Side-chain swaps in a minibinder against dephospho-CoA kinase

The target is dephospho-CoA kinase from an Oscillospiraceae bacterium.

Target sequence: MAIVIGLTGGTGTGKSTVSAYLQTKAAQIIDADRIARKLTEPGSSASAAIINAFPSVALPDGSFDRKALGALVFSDFGARDRLNSLVHPAVLQEIKRQLSASQASLVVVDAPLLFECGLDSLCHVTIGIIADRARRLERITARDALSPAAASARIKAQPEDDFYRSRCDYILENNTDTNDLYQKIDVILKELAP

Starting binder, the first parent: MDESDDEKVEALIKFFEKFSEENGGDPNFFENFVEALRKKYSLEIIKLIIEVLLNYVGDKLEFFFDNDEEIIEYFAKELEKELKKNE

Predicted complex (target, then binder):
Amino acid sequence: MAIVIGLTGGTGTGKSTVSAYLQTKAAQIIDADRIARKLTEPGSSASAAIINAFPSVALPDGSFDRKALGALVFSDFGARDRLNSLVHPAVLQEIKRQLSASQASLVVVDAPLLFECGLDSLCHVTIGIIADRARRLERITARDALSPAAASARIKAQPEDDFYRSRCDYILENNTDTNDLYQKIDVILKELAP
Amino acid sequence: MDESDDEKVEALIKFFEKFSEENGGDPNFFENFVEALRKKYSLEIIKLIIEVLLNYVGDKLEFFFDNDEEIIEYFAKELEKELKKNE
């Protein structure tokens, strides 16, 4: 029976570095964002539900206009919530399917919106990655080629550290070099070992 | 980034959220939003403002918007159309 780790954290905290390191420890990584994007592409299994909820984005061929959907959800908070309400259950069901099919002894559900989607309900243990705001800004601007203002906006859209501290079983503070982060991960893995 | 710039981003987000609450669902939302910004900001600043807000909204809908070049290009074209109306 697999141990299922829920891994979450905001942009610039180093969640991808943690995920990659866990993969070197033979973990299977289930990327929730990739699943959600695939489920919501035009022509996907969710296309009919999206068109039913947002008829104005429908195209004659039975698909939907991704740009029109984007414009609608940019301007309408209710549309954003409604789209999330369609997507979140579909992601949860697909991850359940992949967990049931997995033969790995360690599985990581990598999800920035772990709790918001209810994906924590599938996990035996949750790990939140946090980092100082200044560190996150530096990483986002350098790595993602974003202006400091755009990087700040991404951080402000995400939960503060207390959200993760109050919900996760473990917290990894990633304010130093990568080797320190790996050592902290190793401690957690040792604690999870039977 | 200095604290003044961060405070400006926070103020912009609050303005956008209030504008969206009052004007959401309007088919002319983007046009009206750009017009409101034009009363106060230069064209170059408005372009930066739209970039900032796309990153804010995209992060709340990470599956759909985050770093999506098609959506960003769409909004860039809509902004250009609105700016040309004033030439």
């Amino acid at each position: 029976m697999a141990i299922v780790i829920g891994l979450t954290g905001g942009t610039g905290t180093g969640k991808s570095t943690v995920s990659a390191y866990l993969q070197t420890k033979a973990a299977q990584i289930i990327d929730a964002d990739r699943i959600a994007r695939k489920l919501t592409e035009p022509g996907s299994s969710a296309s009919a539900a999206i068109i039913n909820a947002f008829p104005s984005v429908a195209l004659p061929d039975g698909s939907f206009d991704r740009k029109a959907l984007g414009a609608l959800v940019f301007s309408d908070f209710g549309a954003r919530d409604r789209l999330n309400s369609l997507v979140h259950p579909a992601v949860l069901q697909e991850i359940k399917r992949q967990l049931s099919a997995s033969q790995a002894s360690l599985v990581v559900v990598d999800a920035p919106l772990l709790f918001e989607c209810g994906l924590d309900s599938l996990c035996h243990v949750t790990i939140g990655i946090i980092a100082d705001r200044a560190r996150r800004l530096e990483r986002i601007t350098a790595r993602d080629a974003l202006s400091p203002a755009a990087a700040s906006a991404r951080i402000k859209a995400q939960p503060e550290d207390d959200f993760y501290r109050s919900r996760c079983d473990y917290i990894l503070e990633n304010n130093t070099d990568t080797n320190d982060l790996y050592q902290k991960i190793d401690v957690i893995l040792k604690e999870l070992a039977p | 980034m200095d604290e003044s710039d961060d405070e400006k981003v926070e103020a912009l987000i609050k303005f956008f959220e209030k504008f969206s609450e009052e004007n959401g669902g309007d088919p002319n939302f983007f046009e009206n939003f750009v017009e409101a910004l034009r009363k106060k900001y230069s064209l170059e600043i408005i372009k930066l403002i739209i970039e900032v807000l796309l990153n804010y909204v995209g992060d709340k809908l990470e599956f759909f918007f985050d770093n999506d070049e098609e959506i960003i290009e769409y909004f860039a074209k809509e902004l250009e159309k609105e700016l040309k109306k004033n030439e």

Every structure and binding outcome here is a computed prediction, not an experimental measurement.

Problem: The first variant swaps binder methionine 1 to glutamate and glutamate 70 to threonine. Met1 rests on target Pro148 and Ser152, and Glu70 on target Lys67. How does it compare with the parent?

Solution: The calculation disfavors it, so the parent stays. Thr70 still meets Lys67, but Glu1 has no stable contact, and salt bridges to target Lys156 and Arg154 disappear elsewhere. These losses may explain the setback.

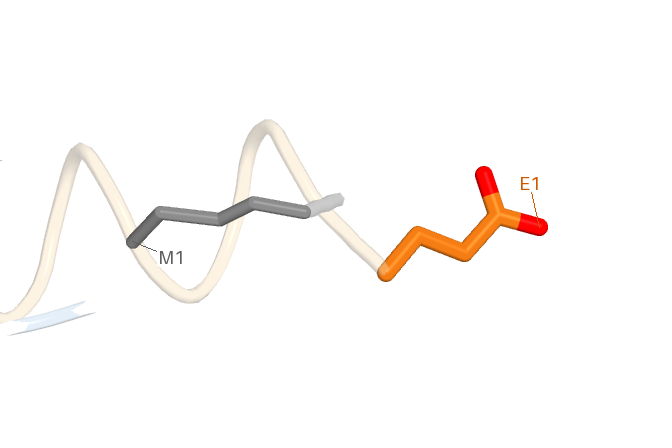
Binder methionine 1 to glutamate, with the parent overlaid on the new pose, the old side chain gray and the new orange; target residues, otherwise blue, are too distant to appear. The close-ups each come from a single predicted structure, whose polar contacts are dashed; the text counts only contacts that most of the models share.

Problem: Binder Phe29 touches target Phe74 and Ser75, while Glu62, in a binder loop, meets target Pro112 near the similarly charged Asp33. What follows from phenylalanine 29 to tyrosine with glutamate 62 to aspartate?

Solution: The pair is computed to be about neutral and is not kept. Tyr29 retains only Ser75, and Asp62 shifts to target Leu113. Reduced repulsion might offset the lost Phe74 contact.

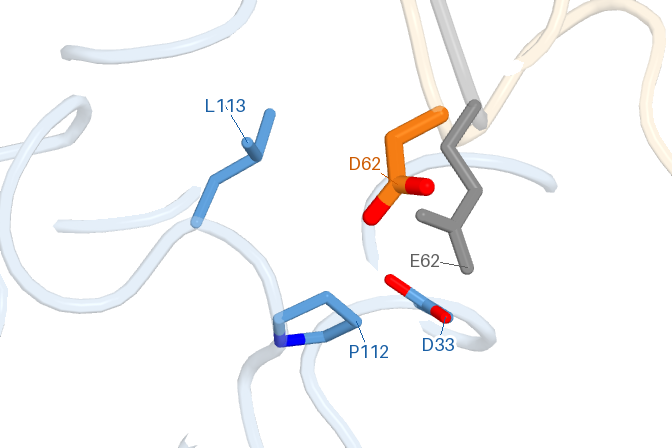
Binder glutamate 62 to aspartate, with target Asp33, Pro112 and Leu113.

Problem: What about glutamate 62 to glycine, in that same binder loop near target Asp33, together with phenylalanine 75 to leucine? Binder Phe75 lies against target Ala71 and Phe74.

Solution: Favored by the calculation, this variant becomes the parent. Leu75 keeps both partners, binder Phe30 joins them, and Gly62 grazes target Leu113. Removing the charge, freeing the loop or repacking around Phe74 could each contribute.

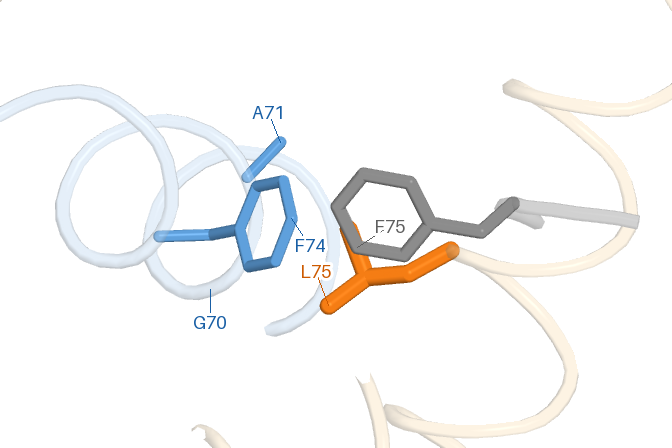
Binder phenylalanine 75 to leucine, with target Gly70, Ala71 and Phe74.

Problem: Phe16, in the binder's first helix, contacts target Phe74, and the binder's loop residue Phe65 covers target Gly70 and Val73. How do phenylalanine 16 to tyrosine and phenylalanine 65 to leucine fare?

Solution: They are computed to be favorable and carry forward. Tyr16 lies against target Phe74 and Phe77 and hydrogen-bonds to the Phe74 backbone and Arg80, while Leu65 only brushes Val73. The added hydroxyl is a plausible contributor, though neither swap is tested alone.

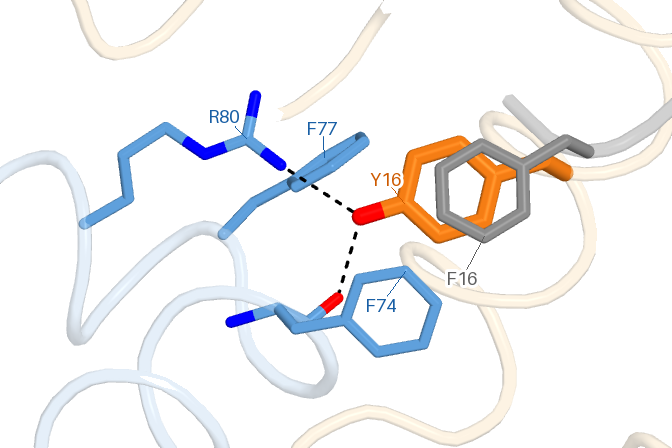
Binder phenylalanine 16 to tyrosine, with target Phe74, Phe77 and Arg80.

Problem: Binder Val9 nestles against Ala149, Ala153 and Lys156 on a target helix. What does valine 9 to tyrosine do?

Solution: The swap is disfavored by the calculation and dropped. Tyr9 trades all three partners for target Ser152, suggesting that the ring is too large for this close approach between helices.

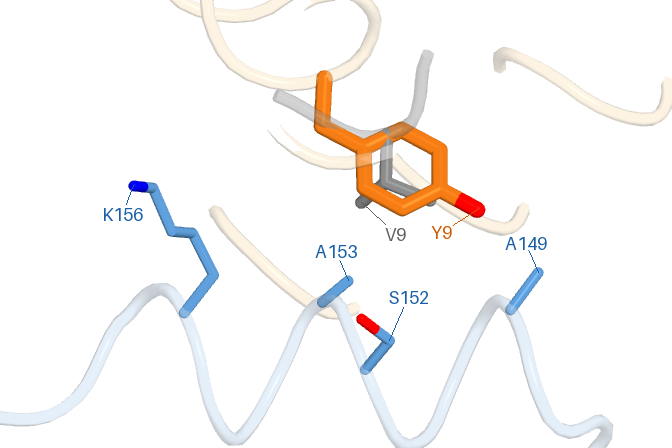
Binder valine 9 to tyrosine, with target Ala149, Ser152, Ala153 and Lys156.

Problem: A variant combines serine 4 to glutamate with valine 57 to alanine. Binder Ser4 has no lasting target contact, and Val57, in the binder's third helix, touches target Phe74. What is the outcome?

Solution: The calculation favors it, making it the parent. Glu4 also lacks a stable partner, Ala57 keeps Phe74, and binder Leu61 now reaches that ring. Alanine may make room, although a contribution from Glu4 cannot be excluded.

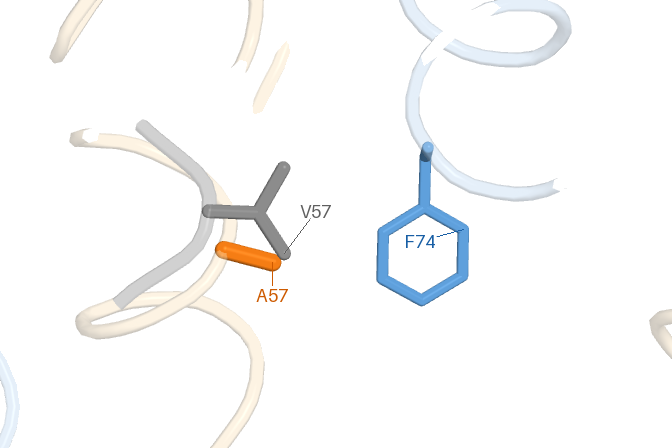
Binder valine 57 to alanine, beside target Phe74.

Problem: Binder Glu17 skims target Phe77, and binder Tyr56 lies across target Ala153, Lys156 and Ala157. What happens with glutamate 17 to arginine and tyrosine 56 to tryptophan?

Solution: The pair is computed to be strongly unfavorable, and the parent stands. Both new residues keep the same partners. Elsewhere, binder Leu61 leaves target Phe74 and the loop's contacts shift, but these changes do not clearly explain so large a penalty.

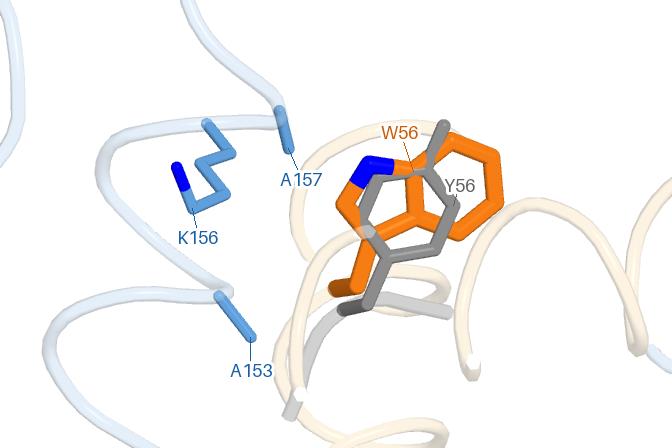
Binder tyrosine 56 to tryptophan, with target Ala153, Lys156 and Ala157.

Problem: Consider binder aspartate 59 to asparagine, phenylalanine 63 to leucine and leucine 65 to phenylalanine. Asp59 touches target Ala157 and hydrogen-bonds to Gln158; Phe63 sits among target Ala32, Ala36, His88, Val91 and Leu113; Leu65 meets target Leu69. What is the net effect?

Solution: The calculation finds little difference, so none is kept. Asn59 loses the hydrogen bond, Leu63 stays in roughly the same pocket, and Phe65 spreads over target Arg66, Leu69, Gly70, Val73 and Leu83. Gains and losses may cancel.

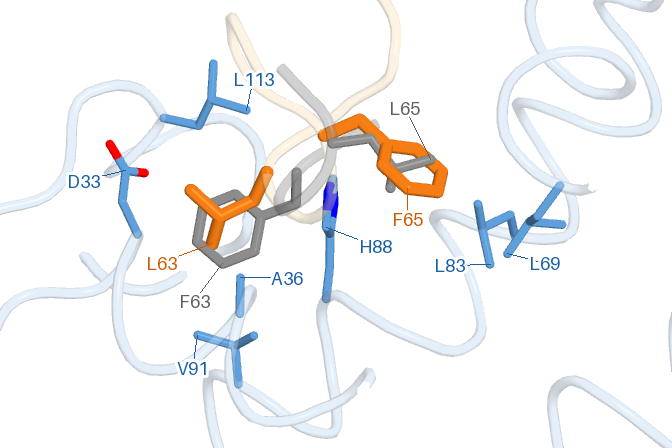
Binder phenylalanine 63 to leucine and leucine 65 to phenylalanine, with target residues including Ala36, Leu69, Leu83 and Leu113.

Problem: How does the binder respond to valine 9 to isoleucine, tyrosine 56 to isoleucine and leucine 79 to lysine? Val9 and Tyr56 share target Ala153 and Lys156, while Leu79 lightly touches target Phe74.

Solution: This variant is heavily disfavored by the calculation and discarded. No reliable bound arrangement emerges, so contacts cannot identify the cause.

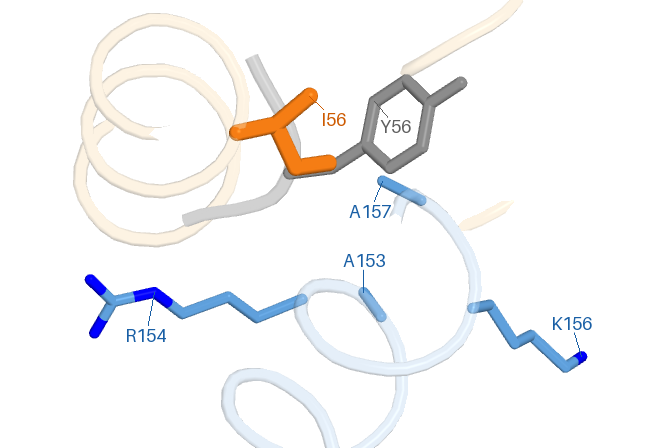
Binder tyrosine 56 to isoleucine, with target Ala153, Arg154, Lys156 and Ala157.

Problem: Phe30, in the binder's second helix, leans on target Ala71 and Phe74, and binder Glu51 on target Ala150. What comes of phenylalanine 30 to tryptophan plus glutamate 51 to aspartate?

Solution: The result is computed to be unfavorable, leaving the parent in place. Trp30 holds the same partners, but the shorter Asp51 scarcely reaches target Ser147 and Ala150, and binder Asp66 approaches target Asp33. Looser packing and charge repulsion are possible causes.

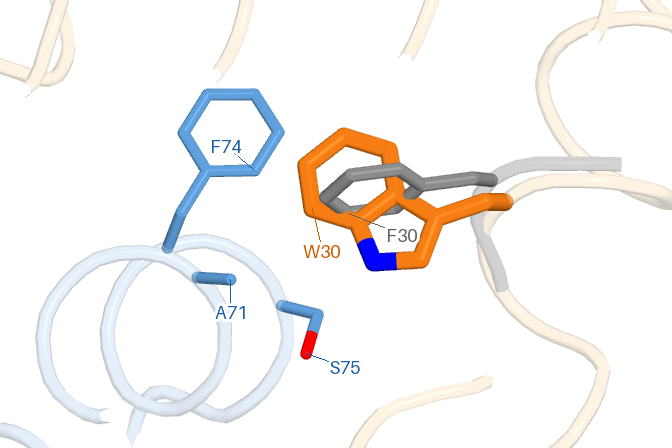
Binder phenylalanine 30 to tryptophan, with target Ala71, Phe74 and Ser75.

Problem: Binder Lys60 touches target Ala157 and hydrogen-bonds to its backbone, and also has a backbone hydrogen bond with target Arg80. How does lysine 60 to glutamine compare?

Solution: It is favored by the calculation and retained. Gln60 preserves the Ala157 interactions without the Arg80 bond, and binder Phe64 gains target Arg37 and Leu69. A neutral amide probably suits this arginine-bearing surface better than another positive charge.

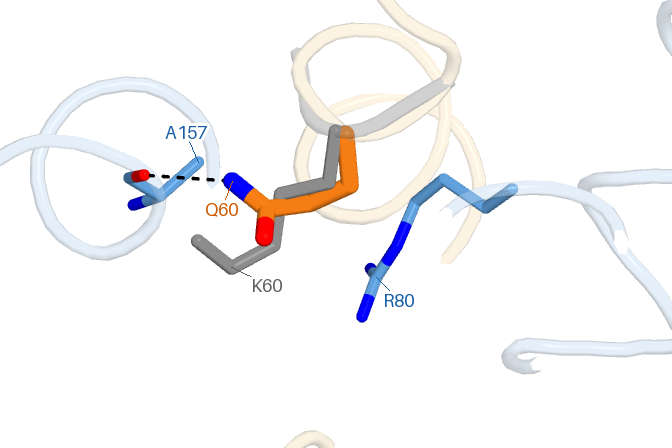
Binder lysine 60 to glutamine, with target Arg80 and Ala157.

Problem: Binder Glu17 now rests on target Phe77, and binder Leu54 on target Phe74. What do glutamate 17 to lysine and leucine 54 to phenylalanine bring?

Solution: The calculation strongly disfavors them, and neither is kept. The binder cannot be placed with confidence. Crowding at Phe74 is conceivable, as is a cost from reversing the charge at position 17, a feature shared with the Arg17 variant.

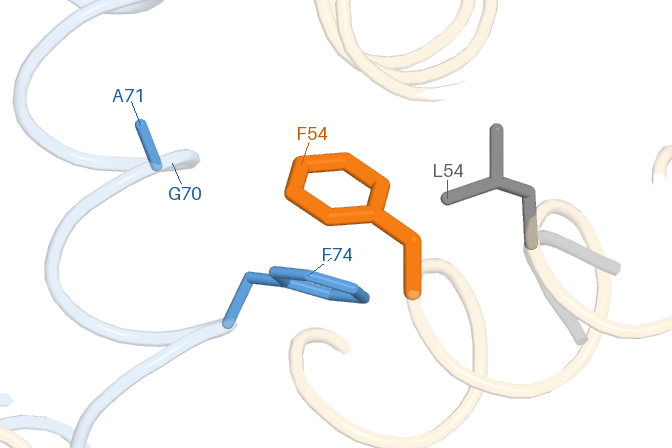
Binder leucine 54 to phenylalanine, overlaid on the parent's pose, with target Gly70, Ala71 and Phe74.

Problem: Take binder aspartate 6 to glutamate, asparagine 55 to glutamine and aspartate 66 to arginine. Asp6 forms salt bridges with target Arg133 and Lys156 and a hydrogen bond with Ser152. Asn55 touches target Leu146 and Ala150 and hydrogen-bonds to Arg154, while Asp66 grazes target Leu113. What results?

Solution: Computed to be favorable, this variant becomes the parent. Glu6 and Gln55 preserve those interactions, Gln55 adds packing against Arg154, and binder Arg66 forms a salt bridge with target Asp33. The new charge pairing plausibly helps, but the three effects cannot be separated.

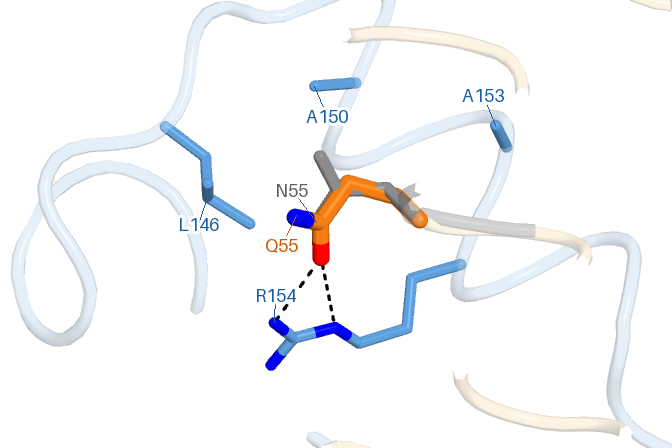
Binder asparagine 55 to glutamine, with target Leu146, Ala150, Ala153 and Arg154.

Problem: Binder Phe30 contacts target Ala71 and Phe74, and binder Phe64 fills a pocket including target Ala36, Thr40, Leu69, Leu83 and Val87. What follows from phenylalanine 30 to methionine and phenylalanine 64 to alanine?

Solution: The calculation is essentially indifferent, and the parent remains. Met30 keeps both partners, while Ala64 retains only Thr40, Val87 and a backbone hydrogen bond with target Arg66. New loop contacts with target Asn84 and Leu83 may compensate for the missing ring.

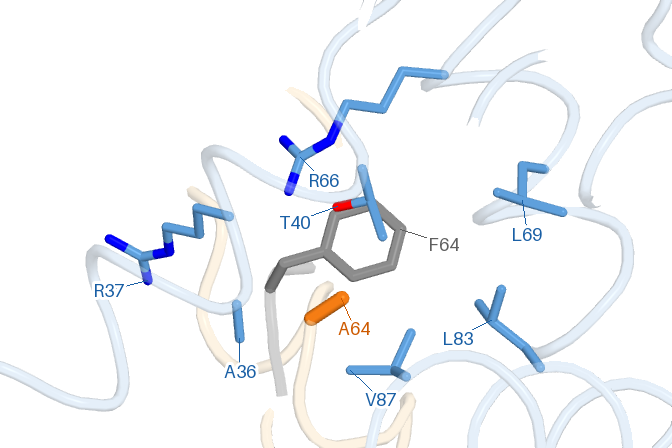
Binder phenylalanine 64 to alanine, with target residues including Thr40, Arg66, Leu69 and Val87.

Problem: Binder Phe30 and Leu75 both meet target Ala71 and Phe74, and binder Leu65 touches target Leu69. How do phenylalanine 30 to leucine, leucine 65 to tyrosine and leucine 75 to glutamine fare?

Solution: They are computed to be highly unfavorable and are dropped. Leu30 loses steady contact, Gln75 keeps only Phe74, and Tyr65 moves to target Gly70 and Val73. Thinner nonpolar cover over Ala71 and Phe74 may be responsible, along with binder Gln55 losing its hydrogen bond.

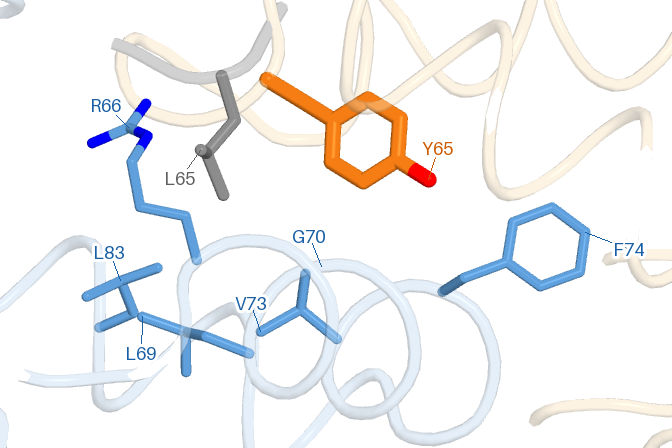
Binder leucine 65 to tyrosine, with target residues including Leu69, Gly70, Val73 and Phe74.

The best design is the parent that last gains Glu6, Gln55 and Arg66, and the calculation strongly favors it over the start. It also carries Glu4, Tyr16, Ala57, Gln60, Gly62, Leu65 and Leu75.

Final binder: MDEEDEEKVEALIKFYEKFSEENGGDPNFFENFVEALRKKYSLEIIKLIIEVLLQYAGDQLGFFLRNDEEIIEYLAKELEKELKKNE

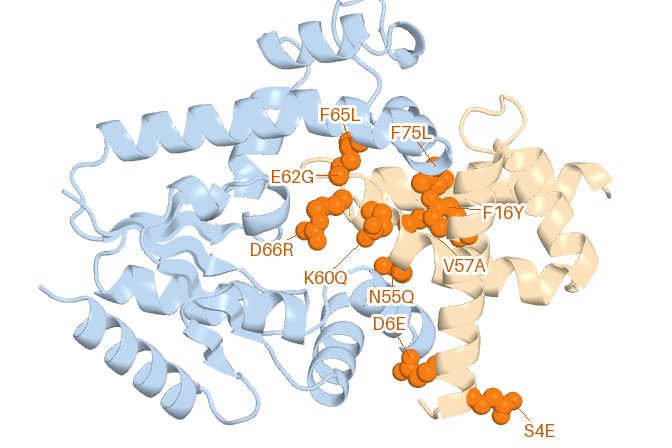
The final complex, with the target pale blue, the binder pale orange and side chains that differ from the start as orange spheres.

The predictions favor a binder that surrounds target Phe74 with nonpolar side chains: Phe29, Phe30, Leu54, a small Ala57, Leu61 and Leu75, with Tyr16 adding a hydrogen bond. Along the target helix bearing Ala153, they favor a binder with compact Val9, aromatic Tyr56, neutral amides at 55 and 60, and acids at 6 and 10 facing target Lys156. The preferred binder loop has glycine at 62, nonpolar residues at 63 to 65, where size appears negotiable, and arginine at 66 opposite target Asp33.

The predictions argue against a bulky ring at binder position 9. Less certainly, because the swaps come in combination, they discourage acids near target Asp33 and, on the binder, positive charge at 17, replacing Tyr56, enlarging Leu54 or making position 75 polar.